# Mutational analysis of an antibody Fv against sulfiredoxin

Target, sulfiredoxin: MGLRAGGALGRAGADRGAREGPGPGGGAQGGSIHSGCIAAVHNVPMSVLIRPLPSVLDPAKVQSLVDTIRENPDSVPPIDVLWIKGAQGGDYFYSFGGCHRYAAYQQLQRETIPAKLVQSTISDLRVYLGSSTPDLQ

Starting Fv: VH: QVQLVQSGAEVKKPGASVKVSCKAFGYTFTDYYIHWVRQAPGQGLEWVGWIYPYDGNTRYAQKFQGRVTMTRDTSISTAYMELSRLRSDDTAVYYCARPPPGTPKNELAYWGQGTMVTVSS VL: DIQMTQSPSSVSASVGDRVTIACQASQSIISFLNWYQQRPGKAPQLLIYKASILASGVPSRFSGSGSGTDFTLTINSLQPEDFATYYCQQGFSTPITFGGGTKLEIK

Predicted starting complex, target first:
């Protein structure tokens, strides 16, 4: 993601985001605020994901996930991704949880990552980024 | 105010290497991906790859894999692209480019002036 | 890899005309489609991103539309400075890829 990483890393809102979800089983947090909605799983291109908050990674956990993705990919839960429409209709795909899964797919240089897309709003994004929330178009 | 300034033109023989630099001004260098895109004379645009200066992570187009190396020096806000084992069809203008503020990373809003690399015997 | 097919390869037009340039992706790219203008001897400049959003400082006579695989750049009321080459580019997945270009020439 060409715009994302630099801006997000320097922002005051970087420490405001929820922690990355629980290790490989972080799905519980993805369902909490929209219990009445059904989110579909998609293979989302890594290049369109926006992860603006820093991650604290355990290298052993990343390597364990790398091995699992190679051998039994269906046992790795999809990450949660917020799908947001900007003011002029632009599509934005934000991810806050699943840092070890993301890092594992990145290390494997995969083109896509399994993700549960959750239709979300700029207000939902402000929960994570606060005053650092960009004006999305 | 955002500016990308590239090194000057290069003339190389086949089999040599070239290293093109791209110095960034007017923004925090580590905040944005740097893409490299080339254009052969009279031809269209071709993506070479990107580097993320914060961590040095790279991605290359498959046709350049094994011949291109992208690096950066954060102390002088400069990205580099080195292309080895040059062939005559590597003759092109090489551009560095940076995304606009916000997201996503594959929109190229700011471009360097280009560096002509000529490969001839 | 996602292939971008751009048409026409060239078009002749007069100042004041309306011109339409088409771009087709080999698979859906949602709306991750960008348009660039390149004047002779210059670097490309971003015109439109996410299919329809004008980049900063771009005149309103430029517009973009489309989603999925089919996209259009429209230039209303051509000005002398608009005679250039135009490229589409998908930003959906790596490797990022460009259309072959459309050269807009003065009639």

The starting Fv covered target Pro45, Ser47 and Val48 and the strand from Gly90 to Phe93. VL Phe32 rested against target Val48, Asp91 and Phe93, and VL Lys50 hydrogen-bonded to the Asp91 backbone. VL Phe92 lay on target Pro45, VH Lys105 met Ser47, and VH Arg59 formed a salt bridge with Glu111.

All structures and binding effects reported here came from prediction, not measurement. Binder residues are marked VH or VL and numbered sequentially along each chain; unmarked residues belong to the target.

## 1. VL F32G

The predicted effect of VL F32G was to reduce binding relative to the starting design, which remained the baseline. The CDR-L1 phenylalanine had covered Val48, Asp91 and Phe93, whereas glycine made no lasting contact and the Fv adopted a different pose. The ring probably helped seat the binder on this largely hydrophobic patch.

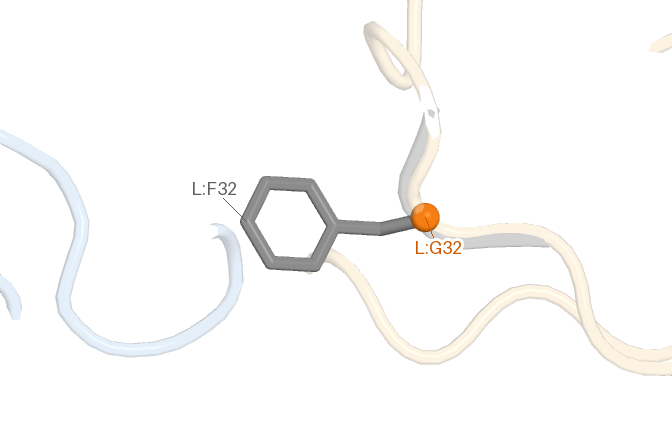
VL F32G is shown with the old binder laid onto the new pose, in the close-up colours of gray for old side chains, orange for new and blue for target residues, none of which is near enough to appear here. Each close-up shows one of several predicted models, with close polar atoms joined by dashes; the description keeps to bonds found in a majority of the models.

## 2. VH Y33K and P104D

VH Y33K with P104D was computed to be strongly unfavorable for binding, and the baseline stood. VH Tyr33 had only grazed Ala5, and VH Pro104 had no stable contact, yet the variant could not be placed reliably on the target. The contacts did not explain this; an altered loop shape or poorly accommodated charges may have contributed.

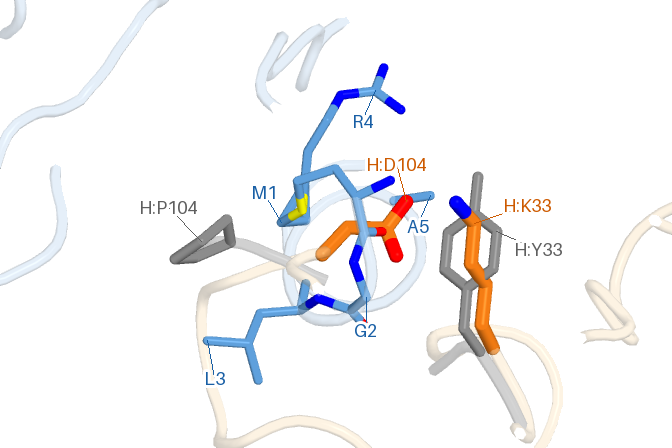
VH Y33K and P104D are overlaid on the earlier pose, beside target Met1 through Ala5.

## 3. VH Y33N and VL S31D

The Fv carrying VH Y33N and VL S31D greatly underperformed the baseline in predicted binding and was discarded. The original residues had made only marginal contacts, VH Tyr33 with Ala5 and VL Ser31 with Asp91, but no dependable binding mode remained. An aspartate near Asp91 could have been repelled. Alternatively, the loss of VH Tyr33, shared with the previous variant, may have disturbed the binding loops.

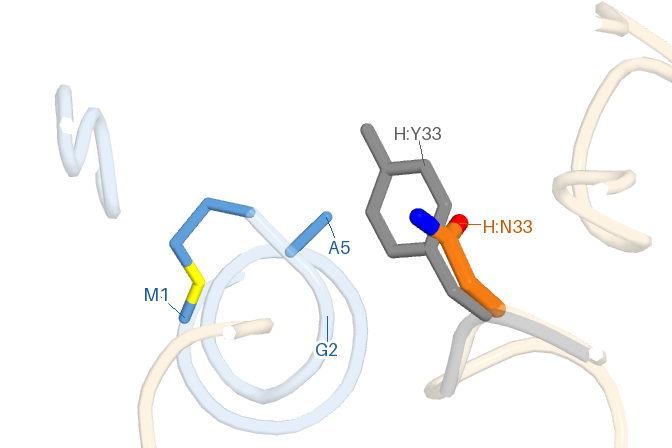
VH Y33N is superimposed on the earlier pose, with target Met1, Gly2 and Ala5.

## 4. VH P99S and K105P

Modelled binding by the VH P99S and K105P variant trailed far behind that of the baseline, which was retained. VH Lys105 had leaned on Ser47, while VH Pro99 had no persistent partner, and the variant's position on the target was uncertain. Because proline restricts the backbone, removing one and adding another may have reshaped CDR-H3, besides costing the lysine contact.

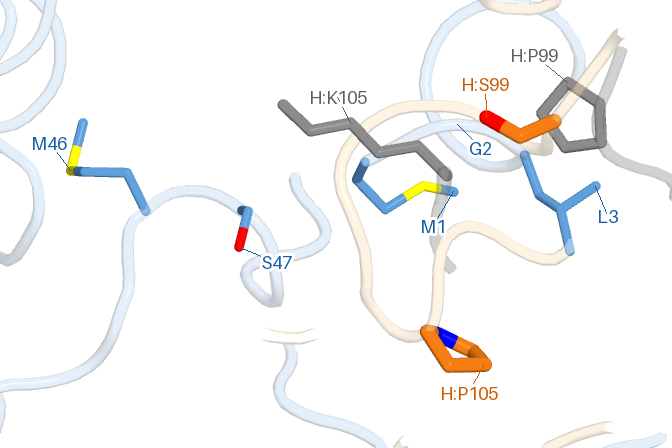
VH P99S and K105P are placed on the earlier pose, near target Met1 through Leu3, Met46 and Ser47.

## 5. VH G102N and T103H

VH G102N with T103H probably improved binding, according to the prediction, and the pair entered the baseline. VH Gly102 had merely brushed Leu3, whereas the asparagine lay against Pro134 and hydrogen-bonded through its backbone to target Tyr94. VH His103 kept the threonine's light contact with Ile50 and Tyr92.

As the pose shifted, VH Tyr33 gained a hydrogen bond to Gln106 and VL Lys50 lost its bond to Asp91. Closer engagement by CDR-H3 plausibly explained the gain, although neither mutation was tested alone.

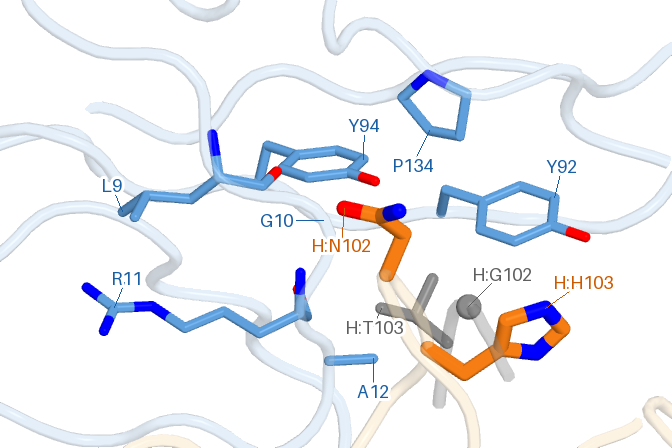
VH G102N and T103H appear with target Leu9 through Ala12, Tyr92, Tyr94 and Pro134.

## 6. VH P100R and VL S93N

The computed effect of VH P100R with VL S93N was to improve binding, and both were carried forward. VH position 100 had no steady contact before or after. VL Ser93 had skimmed Ser47 and Glu111, while the asparagine packed against Pro45 and made a backbone hydrogen bond to Ser47.

The pose moved again, bringing VH Trp50 onto Ser47 and adding hydrogen bonds from the VH Thr58 backbone to Gln109 and from VH Arg59 to the Arg110 backbone. VH Tyr33, VH Pro104 and VH Asn106 lost interactions with Gln106, Val48 and Ser47, respectively. The benefit may have reflected this wider rearrangement.

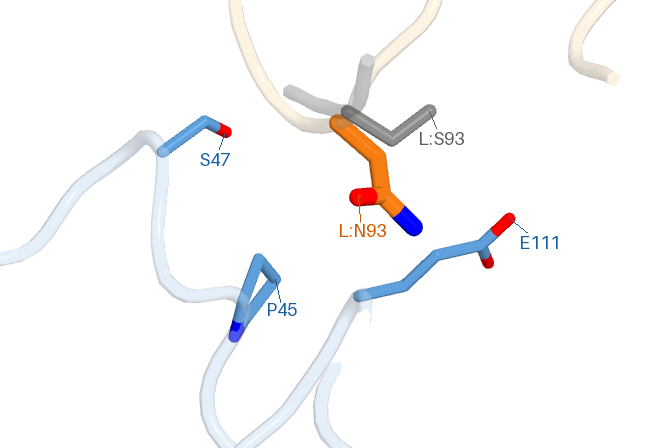
VL S93N is drawn with target Pro45, Ser47 and Glu111.

## 7. VH H103R and P104N

VH H103R with P104N was predicted to be highly unfavorable, leaving the baseline unchanged. By this stage VH His103 rested on Ile50 and hydrogen-bonded to target Tyr94, while VH Pro104 lightly touched Val48, Ile50 and Tyr92. The variant had no well-defined pose. A long, charged arginine may have fitted this nonpolar and aromatic surface poorly, and losing proline may have loosened the loop.

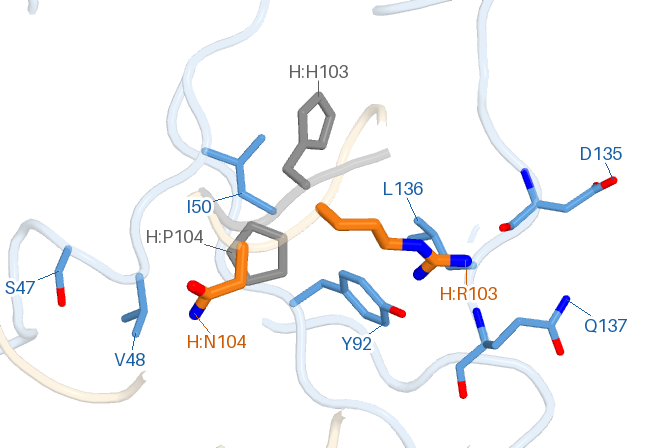
VH H103R and P104N are overlaid on the earlier pose, with target residues including Val48, Ile50 and Tyr92.

## 8. VH K105Q and VL T94R

The Fv carrying VH K105Q and VL T94R fell far short of the baseline in modelled binding and was not kept. VH Lys105 had contacted Ser47 and hydrogen-bonded to the Met46 backbone, but glutamine held neither contact. The VL arginine reached Met46, whereas threonine had only grazed Ser47 and Glu111. CDR-H2 also lost interactions with Ser47, Gln106 and Gln109. The shorter, neutral glutamine may have been unable to replace lysine at the backbone carbonyl, though the arginine could also have been responsible.

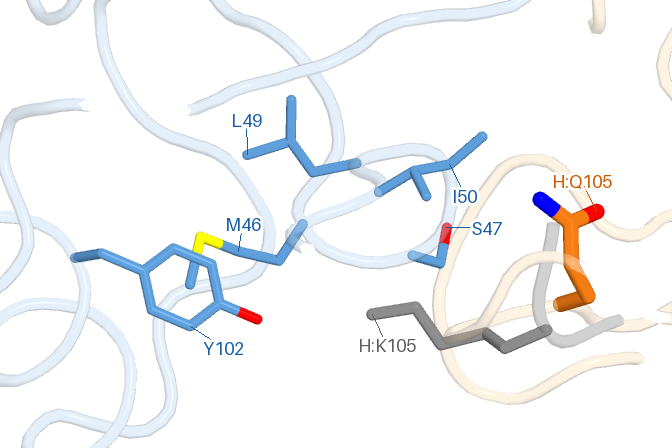
VH K105Q is shown among target Met46, Ser47, Leu49, Ile50 and Tyr102.

## 9. VL F92V and N93R

Predicted binding by the VL F92V and N93R variant lagged far behind the baseline, and both mutations were dropped. VL Phe92 had contacted Ala8, Leu9 and Pro45, of which the smaller valine kept only Pro45. The arginine gave up the asparagine's packing on Pro45 for glancing contacts with Ala14, Glu111 and Thr112. Both positions lost their backbone hydrogen bonds to Ser47, the pose shifted, and CDR-H2 contacts were lost, suggesting that CDR-L3 helped orient the whole Fv.

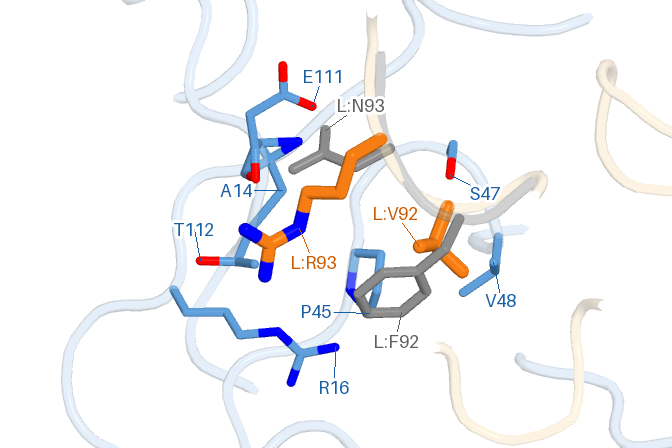
VL F92V and N93R are shown with the old binder laid onto the new pose, near target Ala14, Pro45, Ser47, Glu111 and Thr112.

## 10. VH N57E

VH N57E was expected to impair binding severely, so the baseline held. The CDR-H2 asparagine had rested against Gln106, and with glutamate no reliable complex emerged. This single mutation suggested that extra length or negative charge was poorly tolerated here, although the modest original contact did not explain the size of the effect.

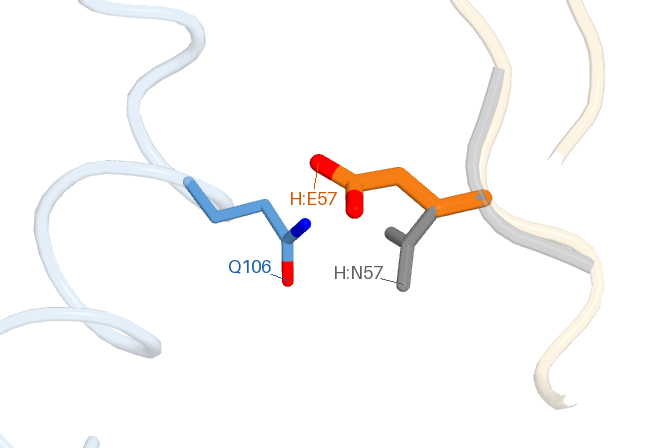
VH N57E is superimposed on the earlier pose, next to target Gln106.

## 11. VL T94Y

The modelled effect of VL T94Y was to improve binding, and it joined the baseline. Threonine had scarcely reached Ser47 and Glu111, whereas tyrosine packed against Met46 and Ser47, probably because its broad ring supplied more contact surface. Hydrogen bonds formed between VH Asn106 and Ser47 and between VH Arg59 and the Gln109 backbone, and the VH Thr58 backbone switched from Gln109 to Gln106. Packing by VH Trp50 and VH Asn57 was lost.

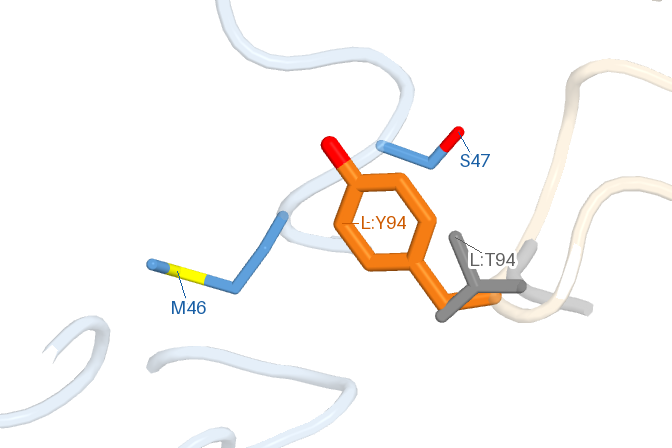
VL T94Y appears beside target Met46 and Ser47.

## 12. VL S28P and K50F

VL S28P with K50F was very unfavorable for computed binding and was not adopted. VL Ser28 had no steady contact, but VL Lys50 had regained its hydrogen bond to the Asp91 backbone, which a phenylalanine side chain cannot donate. No trustworthy pose was found. The missing donor, the ring's bulk or a proline constraint on CDR-L1 could each have contributed.

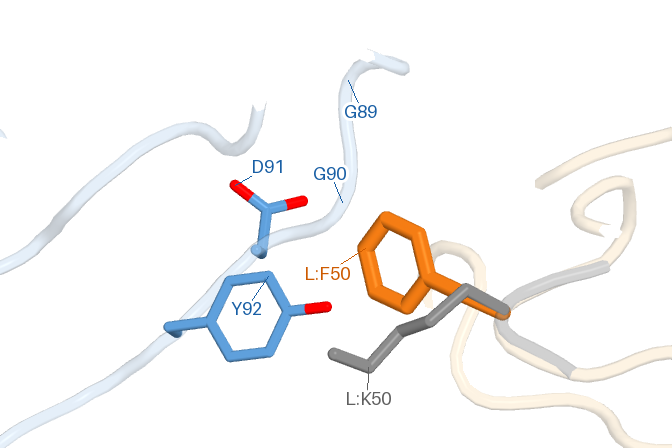
VL K50F is placed on the earlier pose, alongside target Gly89 through Tyr92.

## 13. VL S28R and F92Q

The Fv carrying VL S28R and F92Q underperformed the baseline in predicted binding and was set aside. VL position 28 still had no stable partner. The glutamine preserved the phenylalanine's contact with Pro45 and added a backbone hydrogen bond to Ser47. Elsewhere, VH Asn57 bonded to Gln106 and VL Lys50 met Gly90, but VH Thr58, VH Asn106 and VL Asn93 lost hydrogen bonds. These exchanges gave no clear explanation, though an aromatic ring may suit the nonpolar Pro45 better than an amide.

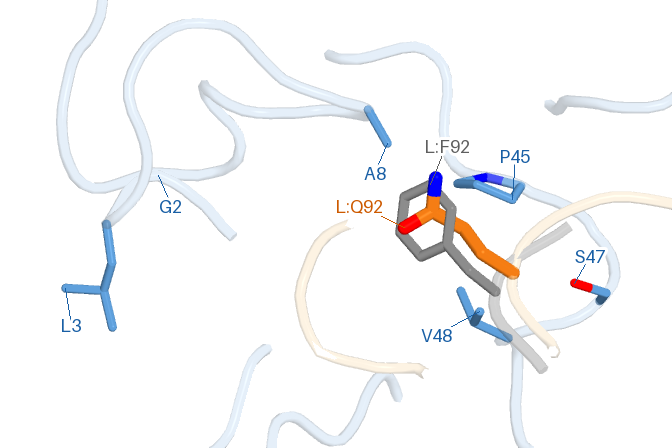
VL F92Q is drawn with target residues including Ala8, Pro45, Ser47 and Val48.

## 14. VH N57S and VL Y94T

Computed binding by the VH N57S and VL Y94T variant trailed the baseline by a wide margin, and neither mutation was kept. Serine lost the asparagine's faint contact with Gln106. The restored threonine hydrogen-bonded to Ser47 but lacked the tyrosine's packing on Met46 and Ser47. The pose shifted, breaking the contacts of VH Tyr54 with Pro54, VH Thr58 with Gln106 and VH His103 with Pro52. This agreed with the benefit of tyrosine in variant 11, although VH N57S may have added to the loss.

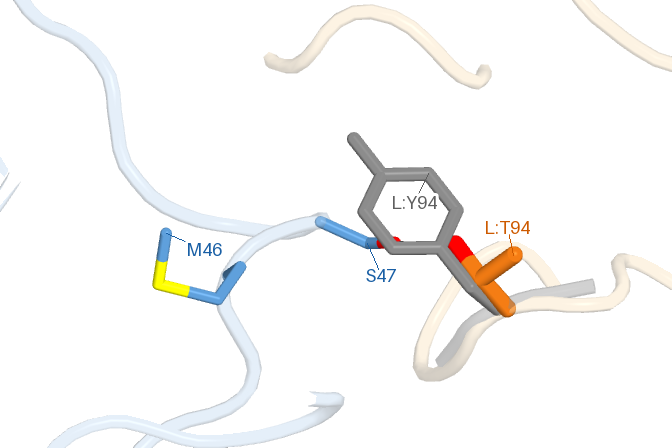
VL Y94T is shown with target Met46 and Ser47.

## Final design and target preferences

The best design was variant 11, which combined VH P100R, G102N and T103H with VL S93N and T94Y. Its predicted binding was far better than that of the starting Fv, and its interface was modelled with confidence.

Final Fv: VH: QVQLVQSGAEVKKPGASVKVSCKAFGYTFTDYYIHWVRQAPGQGLEWVGWIYPYDGNTRYAQKFQGRVTMTRDTSISTAYMELSRLRSDDTAVYYCARPRPNHPKNELAYWGQGTMVTVSS VL: DIQMTQSPSSVSASVGDRVTIACQASQSIISFLNWYQQRPGKAPQLLIYKASILASGVPSRFSGSGSGTDFTLTINSLQPEDFATYYCQQGFNYPITFGGGTKLEIK

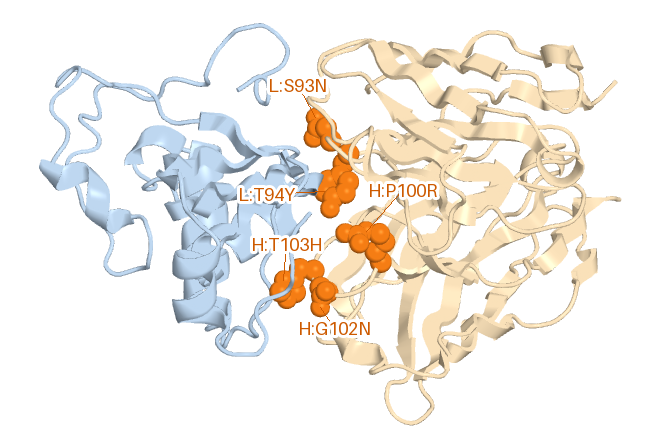
The whole final complex is shown with the target in pale blue, the binder in pale orange and side chains that differ from the start as orange spheres.

The predictions favored aromatic side chains around target Pro45 through Val48: VL Phe32 on Val48 and Phe93, VL Tyr94 on Met46 and Ser47, and VL Phe92 on Pro45. Single mutations supported the first two. Polar groups complemented this packing, with VH Lys105 bonding to the Met46 and Leu49 backbone, VH Asn106 and the VL Gly91 backbone to Ser47, VL Lys50 to the Asp91 backbone, and VL Asn93 to Glu111. VH Asn102 and VH His103, favored as a pair, covered target Ile50, Pro52, Tyr94 and Pro134, while VH Thr58 and VH Arg59 held Gln106, Gln109 and Arg110.

The predictions disfavored glycine at VL 32 and glutamate at VH 57. Paired mutations argued, less specifically, against replacing VH Tyr33, VH His103, VL Phe92, either interface lysine, or the prolines at VH 99 and 104, even where direct contact with the target was slight or absent.